The starting design was a nanobody that sat across two helices and their adjoining loops on a bacterial HPt domain-containing protein. Every effect on binding described here comes from a computed assessment of a modelled structure, and none was measured.

Target sequence: MTEAYRQELKSYLFSRFNLSDEQMNRMLPELLATLGRYMTNLEEKLKEGDLEQLGRAGHTMKGALLNLGLSQCAEIAYQIEIKGKSGAVDADFTGMVDSMRRLIDNYLE

Starting nanobody: QVQLVESGGGLVQAGGSLRLSCAASGFTFKIPIMAWYRQAPGKEREWVAAIESKKGDTKYADSVKGRFTISRDNAKNTVYLQMNSLKPEDTAVYYCYVQSYGRYWGQGTQVTVSA

Structure prediction before any mutation:
């Protein structure tokens, strides 16, 4: 993760939750680890081919992304949630999950 | 290796019927979505119909609703398109499409509907 991405997350956590720099340095690794686990679960639900469970994984991901201020990524997670739960057979789930992975890898590496 | 094997295309008179098949093999992951697209000469490829594996939910393009029926056999990983009341404007190359942790296309099968 580049220093620019780290500062983006820290700036949001300070403004939203009033966390000190010391608190953010302790909490941020755990928040990112949780996000990483949720991303892996999202990909596994896609591999399993269960659209309802993929939608539920999207819901969980959305919550974690909003807590980090990643609103653009959270919108993708919301689309996965809504379309997965409704069984939207014309949706590009592979594309949405791939887009999510590419975006969050900027923060997880 | 992943294969999509299409069959059932041909020449038919307007008002006639055809049934397309696409057998999917070599996939490591489950196939939640199978679909048909088509491309007429000089036009862009367009979506026709799709079917979901678990609930069997279907969706159709407006131009084919009531005339075409998509179905699948999950045990064989095979999708079908029953095309009834065919019109000359249905003339196109029909492509099988699969989502399975990736996007996959068949080679296409020609459908020609004569007036």
């Amino acid at each position: 993760m580049t220093e620019a991405y780290r500062q983006e997350l820290k700036s949001y956590l300070f403004s939203r939750f009033n966390l000190s720099d010391e608190q953010m340095n302790r909490m941020l690794p755990e928040l990112l680890a949780t996000l990483g686990r949720y991303m892996t679960n999202l990909e596994e639900k896609l591999k399993e081919g269960d659209l309802e469970q993929l939608g539920r994984a999207g819901h969980t991901m959305k919550g974690a992304l909003l807590n980090l201020g990643l609103s653009q990524c959270a919108e993708i997670a919301y689309q996965i949630e809504i379309k997965g739960k409704s069984g939207a057979v014309d949706a590009d789930f592979t594309g949405m999950v791939d887009s999510m992975r590419r975006l969050i890898d900027n923060y997880l590496e | 290796q992943v294969q999509l094997v299409e069959s059932g295309g041909g020449l038919v008179q307007a008002g006639g019927s055809l049934r397309l098949s696409c057998a999917a093999s070599g996939f490591t992951f489950k196939i939640p979505i199978m679909a048909w697209y088509r491309q007429a000469p000089g036009k862009e490829r367009e979506w026709v119909a799709a079917i979901e594996s678990k609930k069997g939910d279907t969706k159709y393009a407006d131009s084919v609703k009531g005339r075409f029926t998509i179905s699948r056999d999950n045990a064989k990983n095979t999708v079908y398109l029953q095309m009834n009341s065919l019109k000359p404007e249905d003339t196109a190359v029909y492509y099988c499409y699969v989502q399975s942790y990736g996007r996959y296309w068949g080679q296409g099968t020609q459908v020609t509907v004569s007036a």

Residues are numbered sequentially along each chain, not by an antibody scheme. CDR1 lay over target Lys47 to Leu51 and reached Val89 and Phe93, while CDR3 touched target Leu46 and Lys47 and hydrogen-bonded along Ala91 to Thr94. Nanobody Lys54, Lys59 and Arg103 formed salt bridges with target Asp50, Asp90 and Asp92, respectively. Each mutant was made from and compared with the best design so far, termed the reference.

The first mutant combined S53N, Y101F and R103G. Ser53 had grazed target Gly49, Tyr101 had rested on target Leu46 and Lys47, and Arg103 had paired with target Asp92. Predicted binding was reduced. No reliable pose emerged, although losing the salt bridge is a plausible cause.

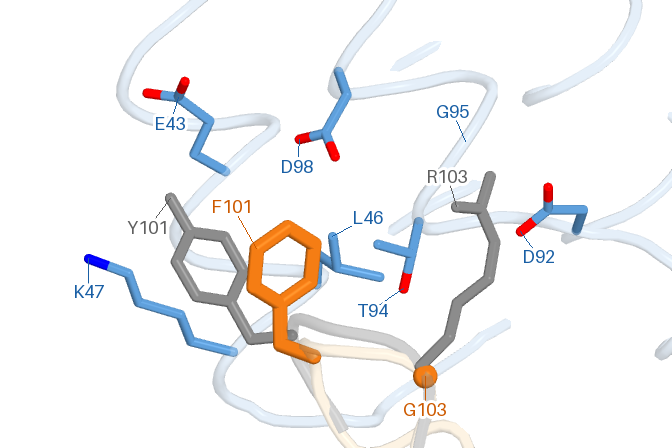
Y101F and R103G are laid onto the reference pose near target Leu46, Lys47 and Asp92, with old side chains gray, new ones orange and target residues blue. Each close-up shows one of several predicted models, with close polar atoms joined by dashes; some don't hold up in repeat predictions, and the text doesn't count them.

E52S and R103K replaced a glutamate lying against target Leu51 and Val89 and the arginine paired with target Asp92. The modelled interaction got stronger, and this mutant became the reference. Ser52 only brushed the hydrophobic pair, while Lys103 kept the salt bridge and also lay against target Thr94. Nanobody Ser53 gained a hydrogen bond to the target Gly49 backbone, and Gln99 took over from Gly102 in bonding to target Thr94. Removing a carboxylate from a nonpolar surface may have helped.

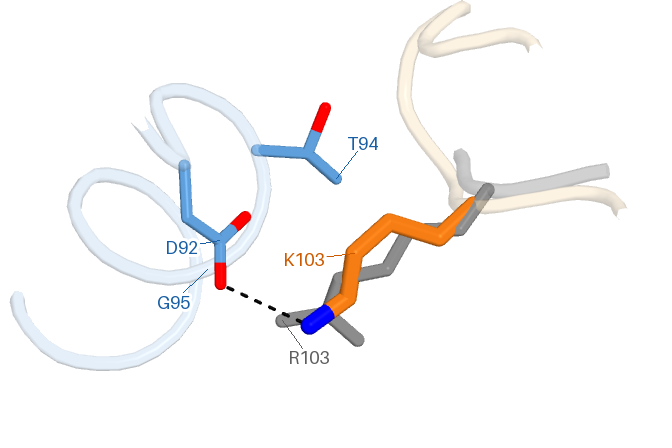
R103K is shown beside target Asp92 and Thr94.

A50R and S53N altered an alanine touching target Val89 and the serine now bonded to target Gly49. Predicted binding fell sharply. The complex could not be modelled with confidence; arginine may have crowded the valine, or asparagine disrupted the hydrogen bond.

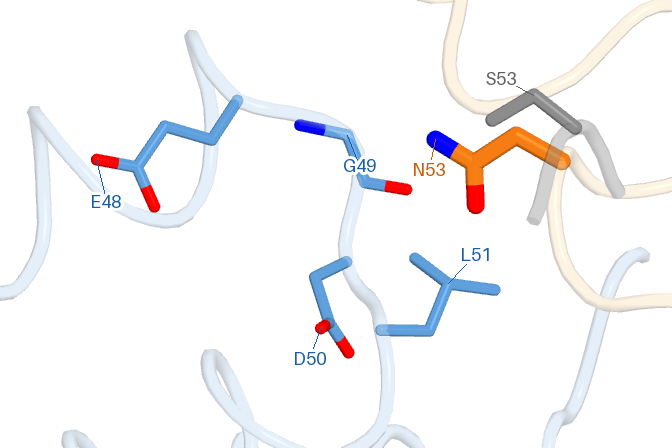
S53N is overlaid on the reference pose near target Gly49 and Asp50.

S53T, K59S and K103N changed the same serine and the lysines paired with target Asp90 and Asp92. Together they were predicted to destabilize the complex greatly. The pose was uncertain, but neutral side chains would be expected to complement this acidic loop less well.

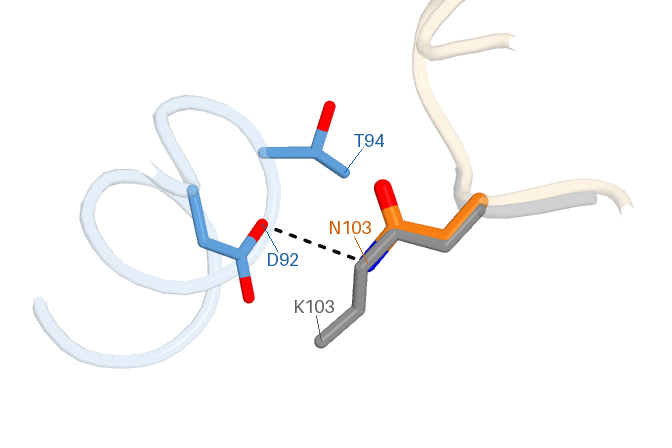
K103N appears with target Asp92 and Thr94.

In CDR1, P32L and I33A replaced a proline on target Gly49 and an isoleucine against target Leu51, Val89 and Phe93. By the model, this mutant was far less likely to bind. It had no dependable pose, possibly because alanine was too short to cover the hydrophobic patch.

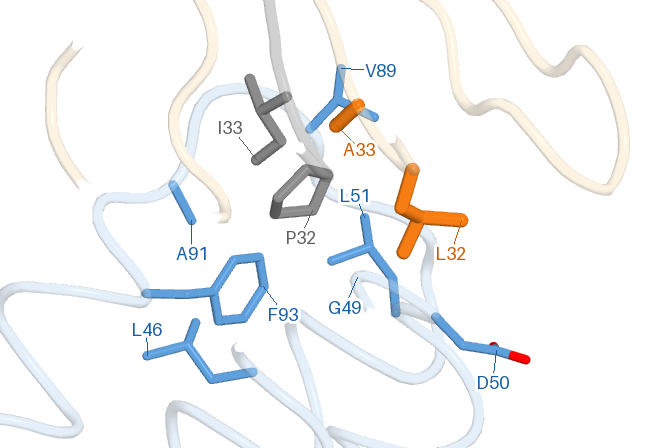
P32L and I33A are shown among target Gly49, Leu51, Val89 and Phe93.

S52G and Y101G removed the serine skimming target Leu51 and Val89 and the ring lying along target Glu43, Leu46 and Lys47. The modelled interaction weakened. No clear placement was obtained; lost ring packing and greater loop flexibility are both credible reasons.

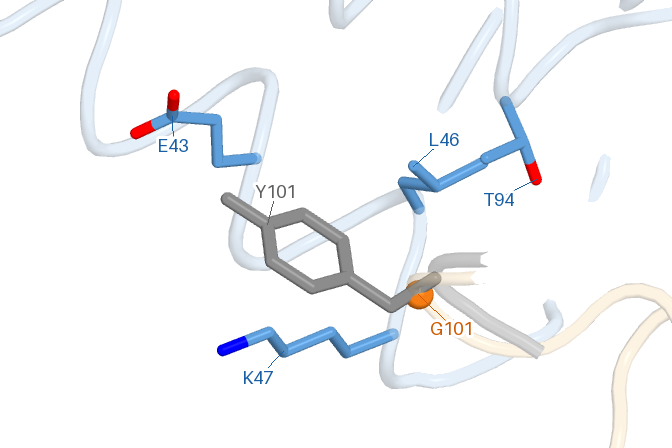
Y101G is shown facing target Glu43, Leu46 and Lys47.

K54Y, Q99E and K103R affected the lysines paired with target Asp50 and Asp92, and the glutamine bonded to the backbone of target Ala91, Phe93 and Thr94. Predicted binding was greatly reduced, and the pose became uncertain. Removing a positive charge and adding a negative one probably suited this acidic surface poorly, and glutamate lacks the hydrogen-bond donor of glutamine.

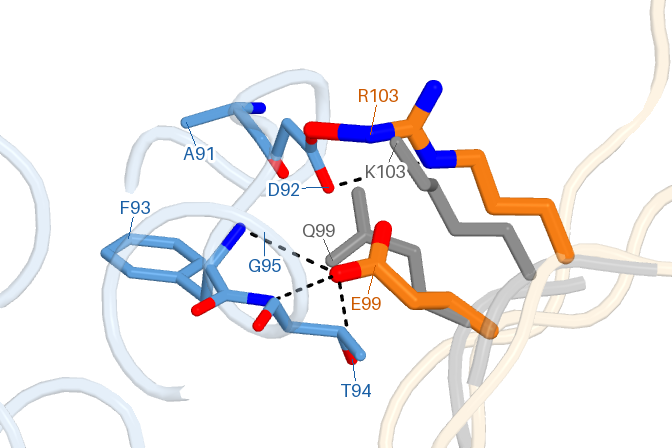
Q99E and K103R are drawn beside target Ala91 to Gly95.

S52I and S100T put branched side chains in place of serines that lightly touched target Leu51 and Val89, and target Thr94, respectively. The result was a much weaker modelled interaction. Branching close to the backbone may have been hard to accommodate, though there was no trustworthy pose to check.

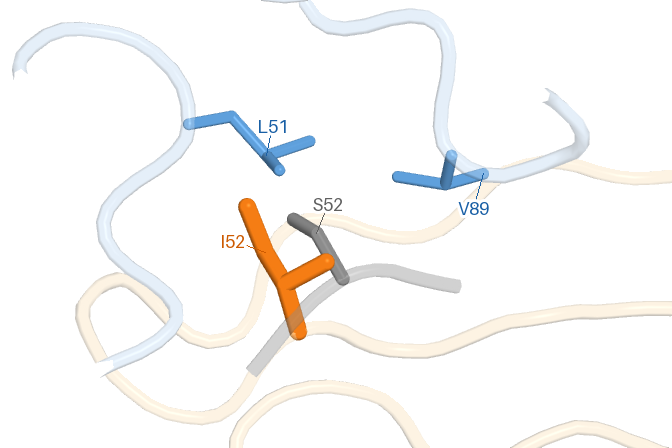
S52I is shown with target Leu51 and Val89.

Another mutant paired P32L with Y101F, changing the proline on target Gly49 and the tyrosine along target Glu43, Leu46 and Lys47. Predicted binding improved greatly, and both substitutions entered the reference. Leu32 reached target Gly49, Asp50, Leu51, Leu54 and Phe93, while Phe101 kept the tyrosine's contacts. Nanobody Ser100 gained a backbone hydrogen bond to target Thr94, although Ile33 left target Leu51 and nanobody Lys55 lost a salt bridge to target Glu52. Fuller hydrophobic packing by leucine is the likeliest explanation, and the contrast with P32L plus I33A suggests that it needed Ile33 alongside.

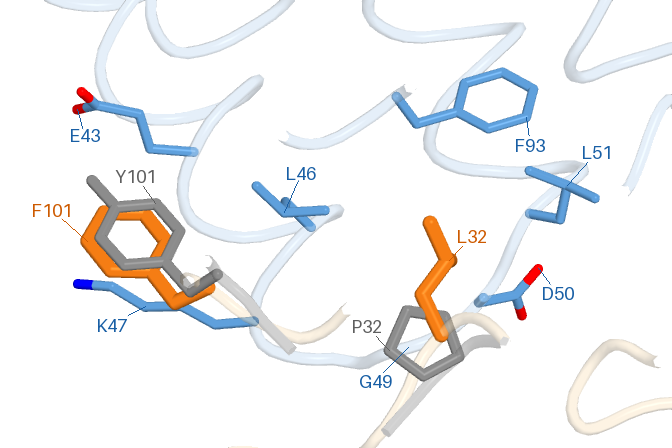
P32L and Y101F appear with target Leu46, Lys47, Leu51 and Phe93.

T28K, F29Y and G102Y changed a threonine with no lasting contact, a phenylalanine on target Lys47 and a glycine grazing target Thr94. They were predicted to stabilize the complex, and all were carried forward. Each new residue behaved much like its predecessor, so the contacts do not explain the gain.

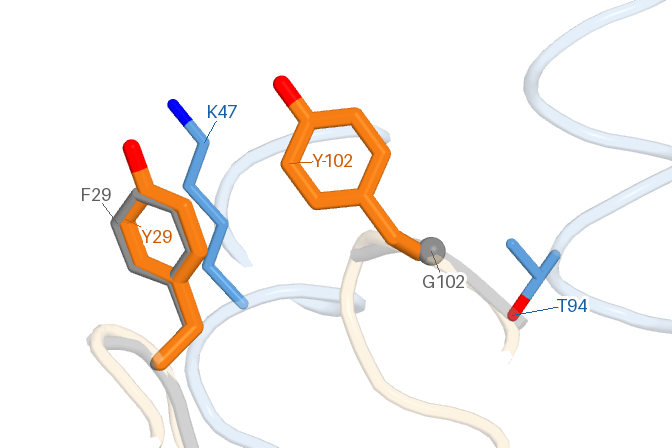
F29Y and G102Y are shown near target Lys47 and Thr94.

K30R, S100Y and F101D came next. Lys30 had touched target Glu48 and bonded backbone to backbone with target Lys47, Ser100 had bonded to target Thr94, and Phe101 had covered target Glu43, Leu46 and Lys47. The modelled interaction became far weaker. Tyr100 kept its backbone bond, but Arg30 shifted to target Glu48 and Gly49, Asp101 touched only target Lys47, and nanobody Asp57 lost contact with target Gly87. The missing ring and displaced CDR1 bond probably both contributed.

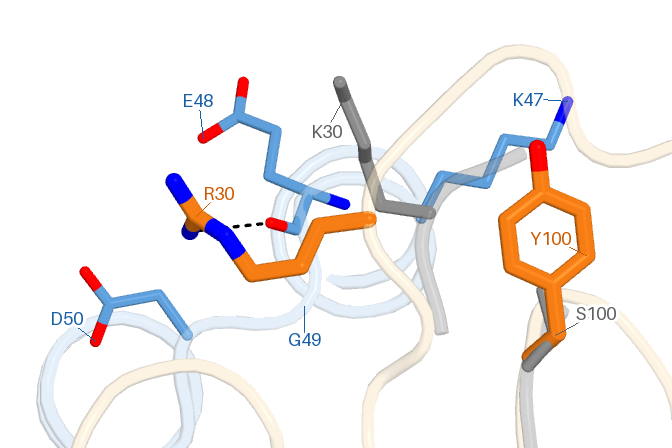
K30R and S100Y are shown, with target Lys47 to Asp50.

I31Q, K59V and Y102S replaced an isoleucine grazing target Gly49, a lysine engaging target Val89 and Asp90, and a tyrosine brushing target Thr94. Predicted binding was reduced. Val59 still touched target Val89, and Leu32 gained target Leu46, but the salt bridge was gone, which seems the most likely cost.

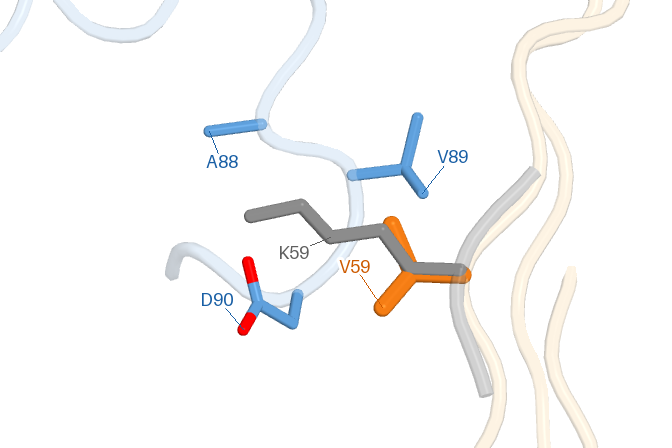
K59V is drawn beside target Val89 and Asp90.

M34R and F101Y changed a methionine without steady target contact and the ring on target Glu43, Leu46 and Lys47. Predicted binding was essentially unchanged, so the reference was retained. Arg34 made no lasting contact and Tyr101 kept the same partners, suggesting that the hydroxyl mattered little.

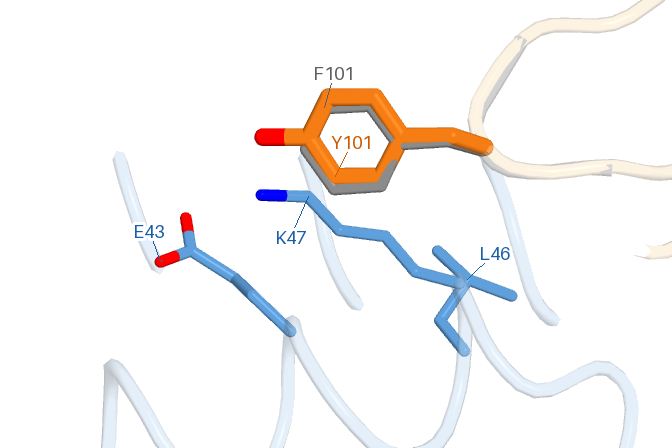
F101Y is shown against target Glu43, Leu46 and Lys47.

I31N, S52D and K54Y altered the light contacts with target Gly49, Leu51 and Val89 and the lysine paired with target Asp50. The model made this mutant much less likely to bind and gave no firm pose. A carboxylate beside the hydrophobic pair, together with the lost salt bridge, could account for this.

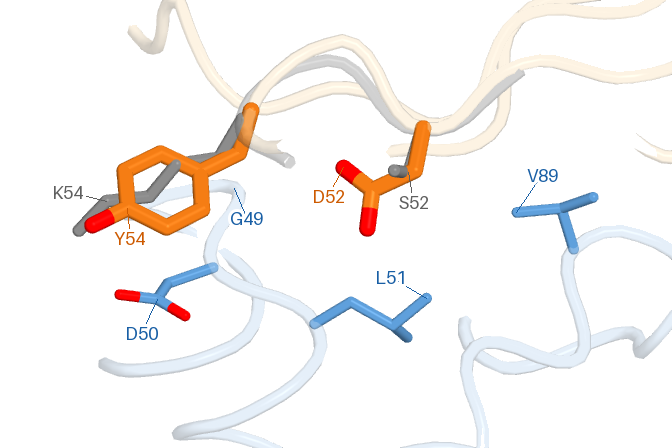
K54Y and S52D are laid onto the reference pose near target Asp50, Leu51 and Val89.

S52N, S100Q and Y102F changed the serine near target Leu51 and Val89, the serine bonded to target Thr94 and the tyrosine grazing that threonine. Predicted binding dropped steeply. Gln100 and Phe102 preserved the earlier contacts, whereas Asn52 pressed on target Leu51 and nanobody Asp57 left target Gly87. The larger residue at position 52 may have nudged CDR2 away.

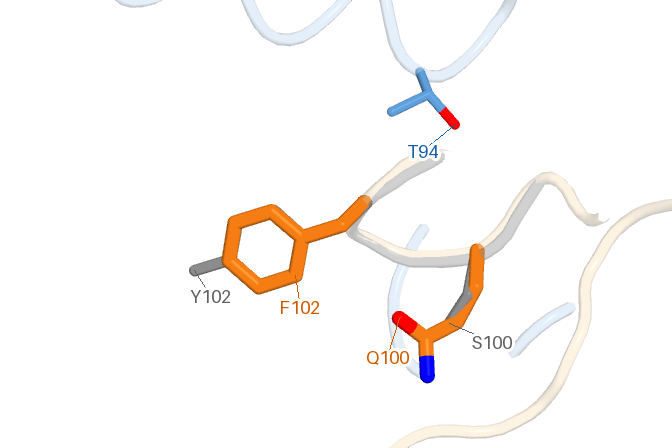
S100Q and Y102F appear beside target Thr94.

A50F and Y102H replaced the alanine on target Val89 and the tyrosine near target Thr94. The pair was predicted to destabilize the complex. His102 remained peripheral, while Phe50 reached target Val89 and Asp90. Nanobody Trp47 and Asp57 lost their contacts with target Asp90 and Gly87, respectively, suggesting that the new ring displaced its neighbours.

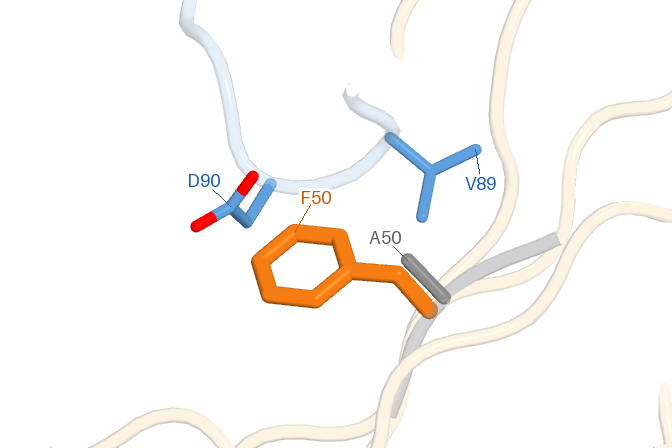
A50F is shown with target Val89 and Asp90.

D57I and F101Y changed the aspartate on target Gly87 and the ring along target Glu43, Leu46 and Lys47. The modelled interaction stayed about as strong, and neither was kept. Ile57 touched target Gly87 and Val89, Tyr101 held the same contacts, and nanobody Lys55 regained its salt bridge with target Glu52. The added contacts brought no evident benefit.

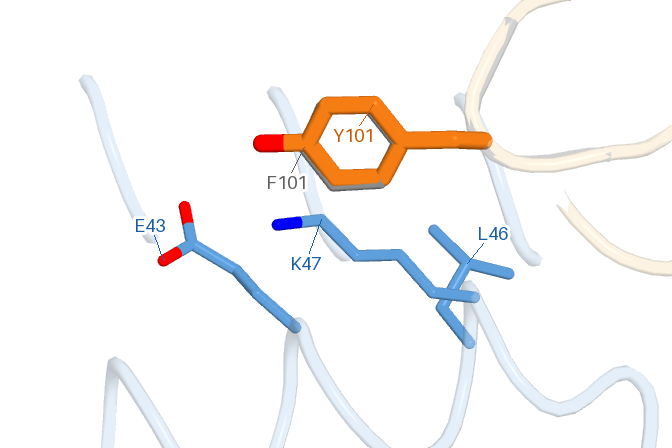
F101Y is drawn alongside target Glu43, Leu46 and Lys47.

Y29G and S52N replaced the tyrosine on target Lys47 and the serine near target Leu51 and Val89. A large reduction in predicted binding followed. Gly29 scarcely reached the lysine, Asn52 again pressed on target Leu51, and Asp57 again left target Gly87. Both lost aromatic packing and crowding in CDR2 may have contributed.

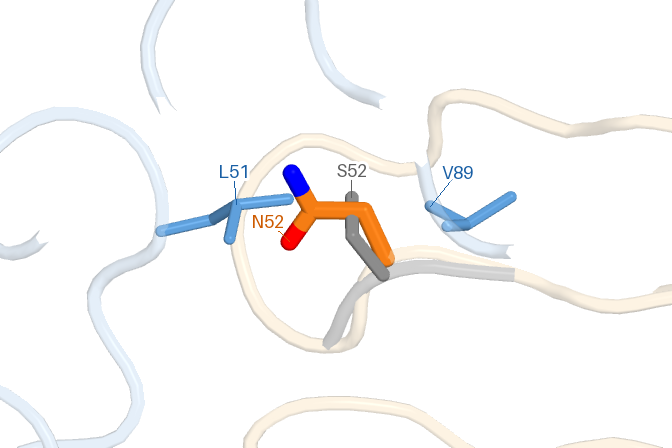
S52N is shown next to target Leu51 and Val89.

The best design overall carried T28K, F29Y, P32L, E52S, Y101F, G102Y and R103K. Its interface was modelled with confidence, and its predicted binding was far stronger than that of the starting nanobody.

Final nanobody: QVQLVESGGGLVQAGGSLRLSCAASGFKYKILIMAWYRQAPGKEREWVAAISSKKGDTKYADSVKGRFTISRDNAKNTVYLQMNSLKPEDTAVYYCYVQSFYKYWGQGTQVTVSA

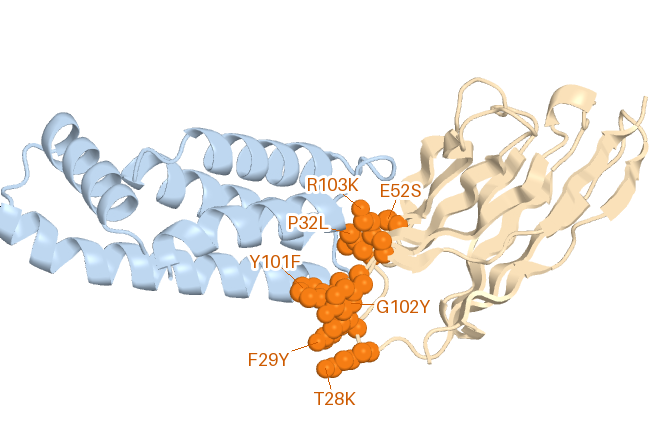
The whole final complex is shown with the target pale blue, the nanobody pale orange and side chains that differ from the start as orange spheres.

The predictions favored a binder with substantial aliphatic side chains, Leu32 and Ile33, covering the patch formed by target Leu51, Leu54, Val89 and Phe93. They also favored aromatic rings at binder positions 29 and 101 against the helix bearing target Lys47, with phenylalanine and tyrosine apparently interchangeable at 101. Around this core, positive residues at 54, 59 and 103 matched target Asp50, Asp90 and Asp92, while binder Gln99 and the backbones of Lys30 and Ser100 supplied hydrogen bonds. Small residues, alanine at 50 and serine at 52, fared best beside target Val89 and Leu51. Because substitutions were always made in combination, these individual preferences remain inferences. Taken together, the predictions argued against enlarging positions 50 and 52, trimming the side chains at 29, 33 or 101, and removing the positive charges that face the target's aspartates.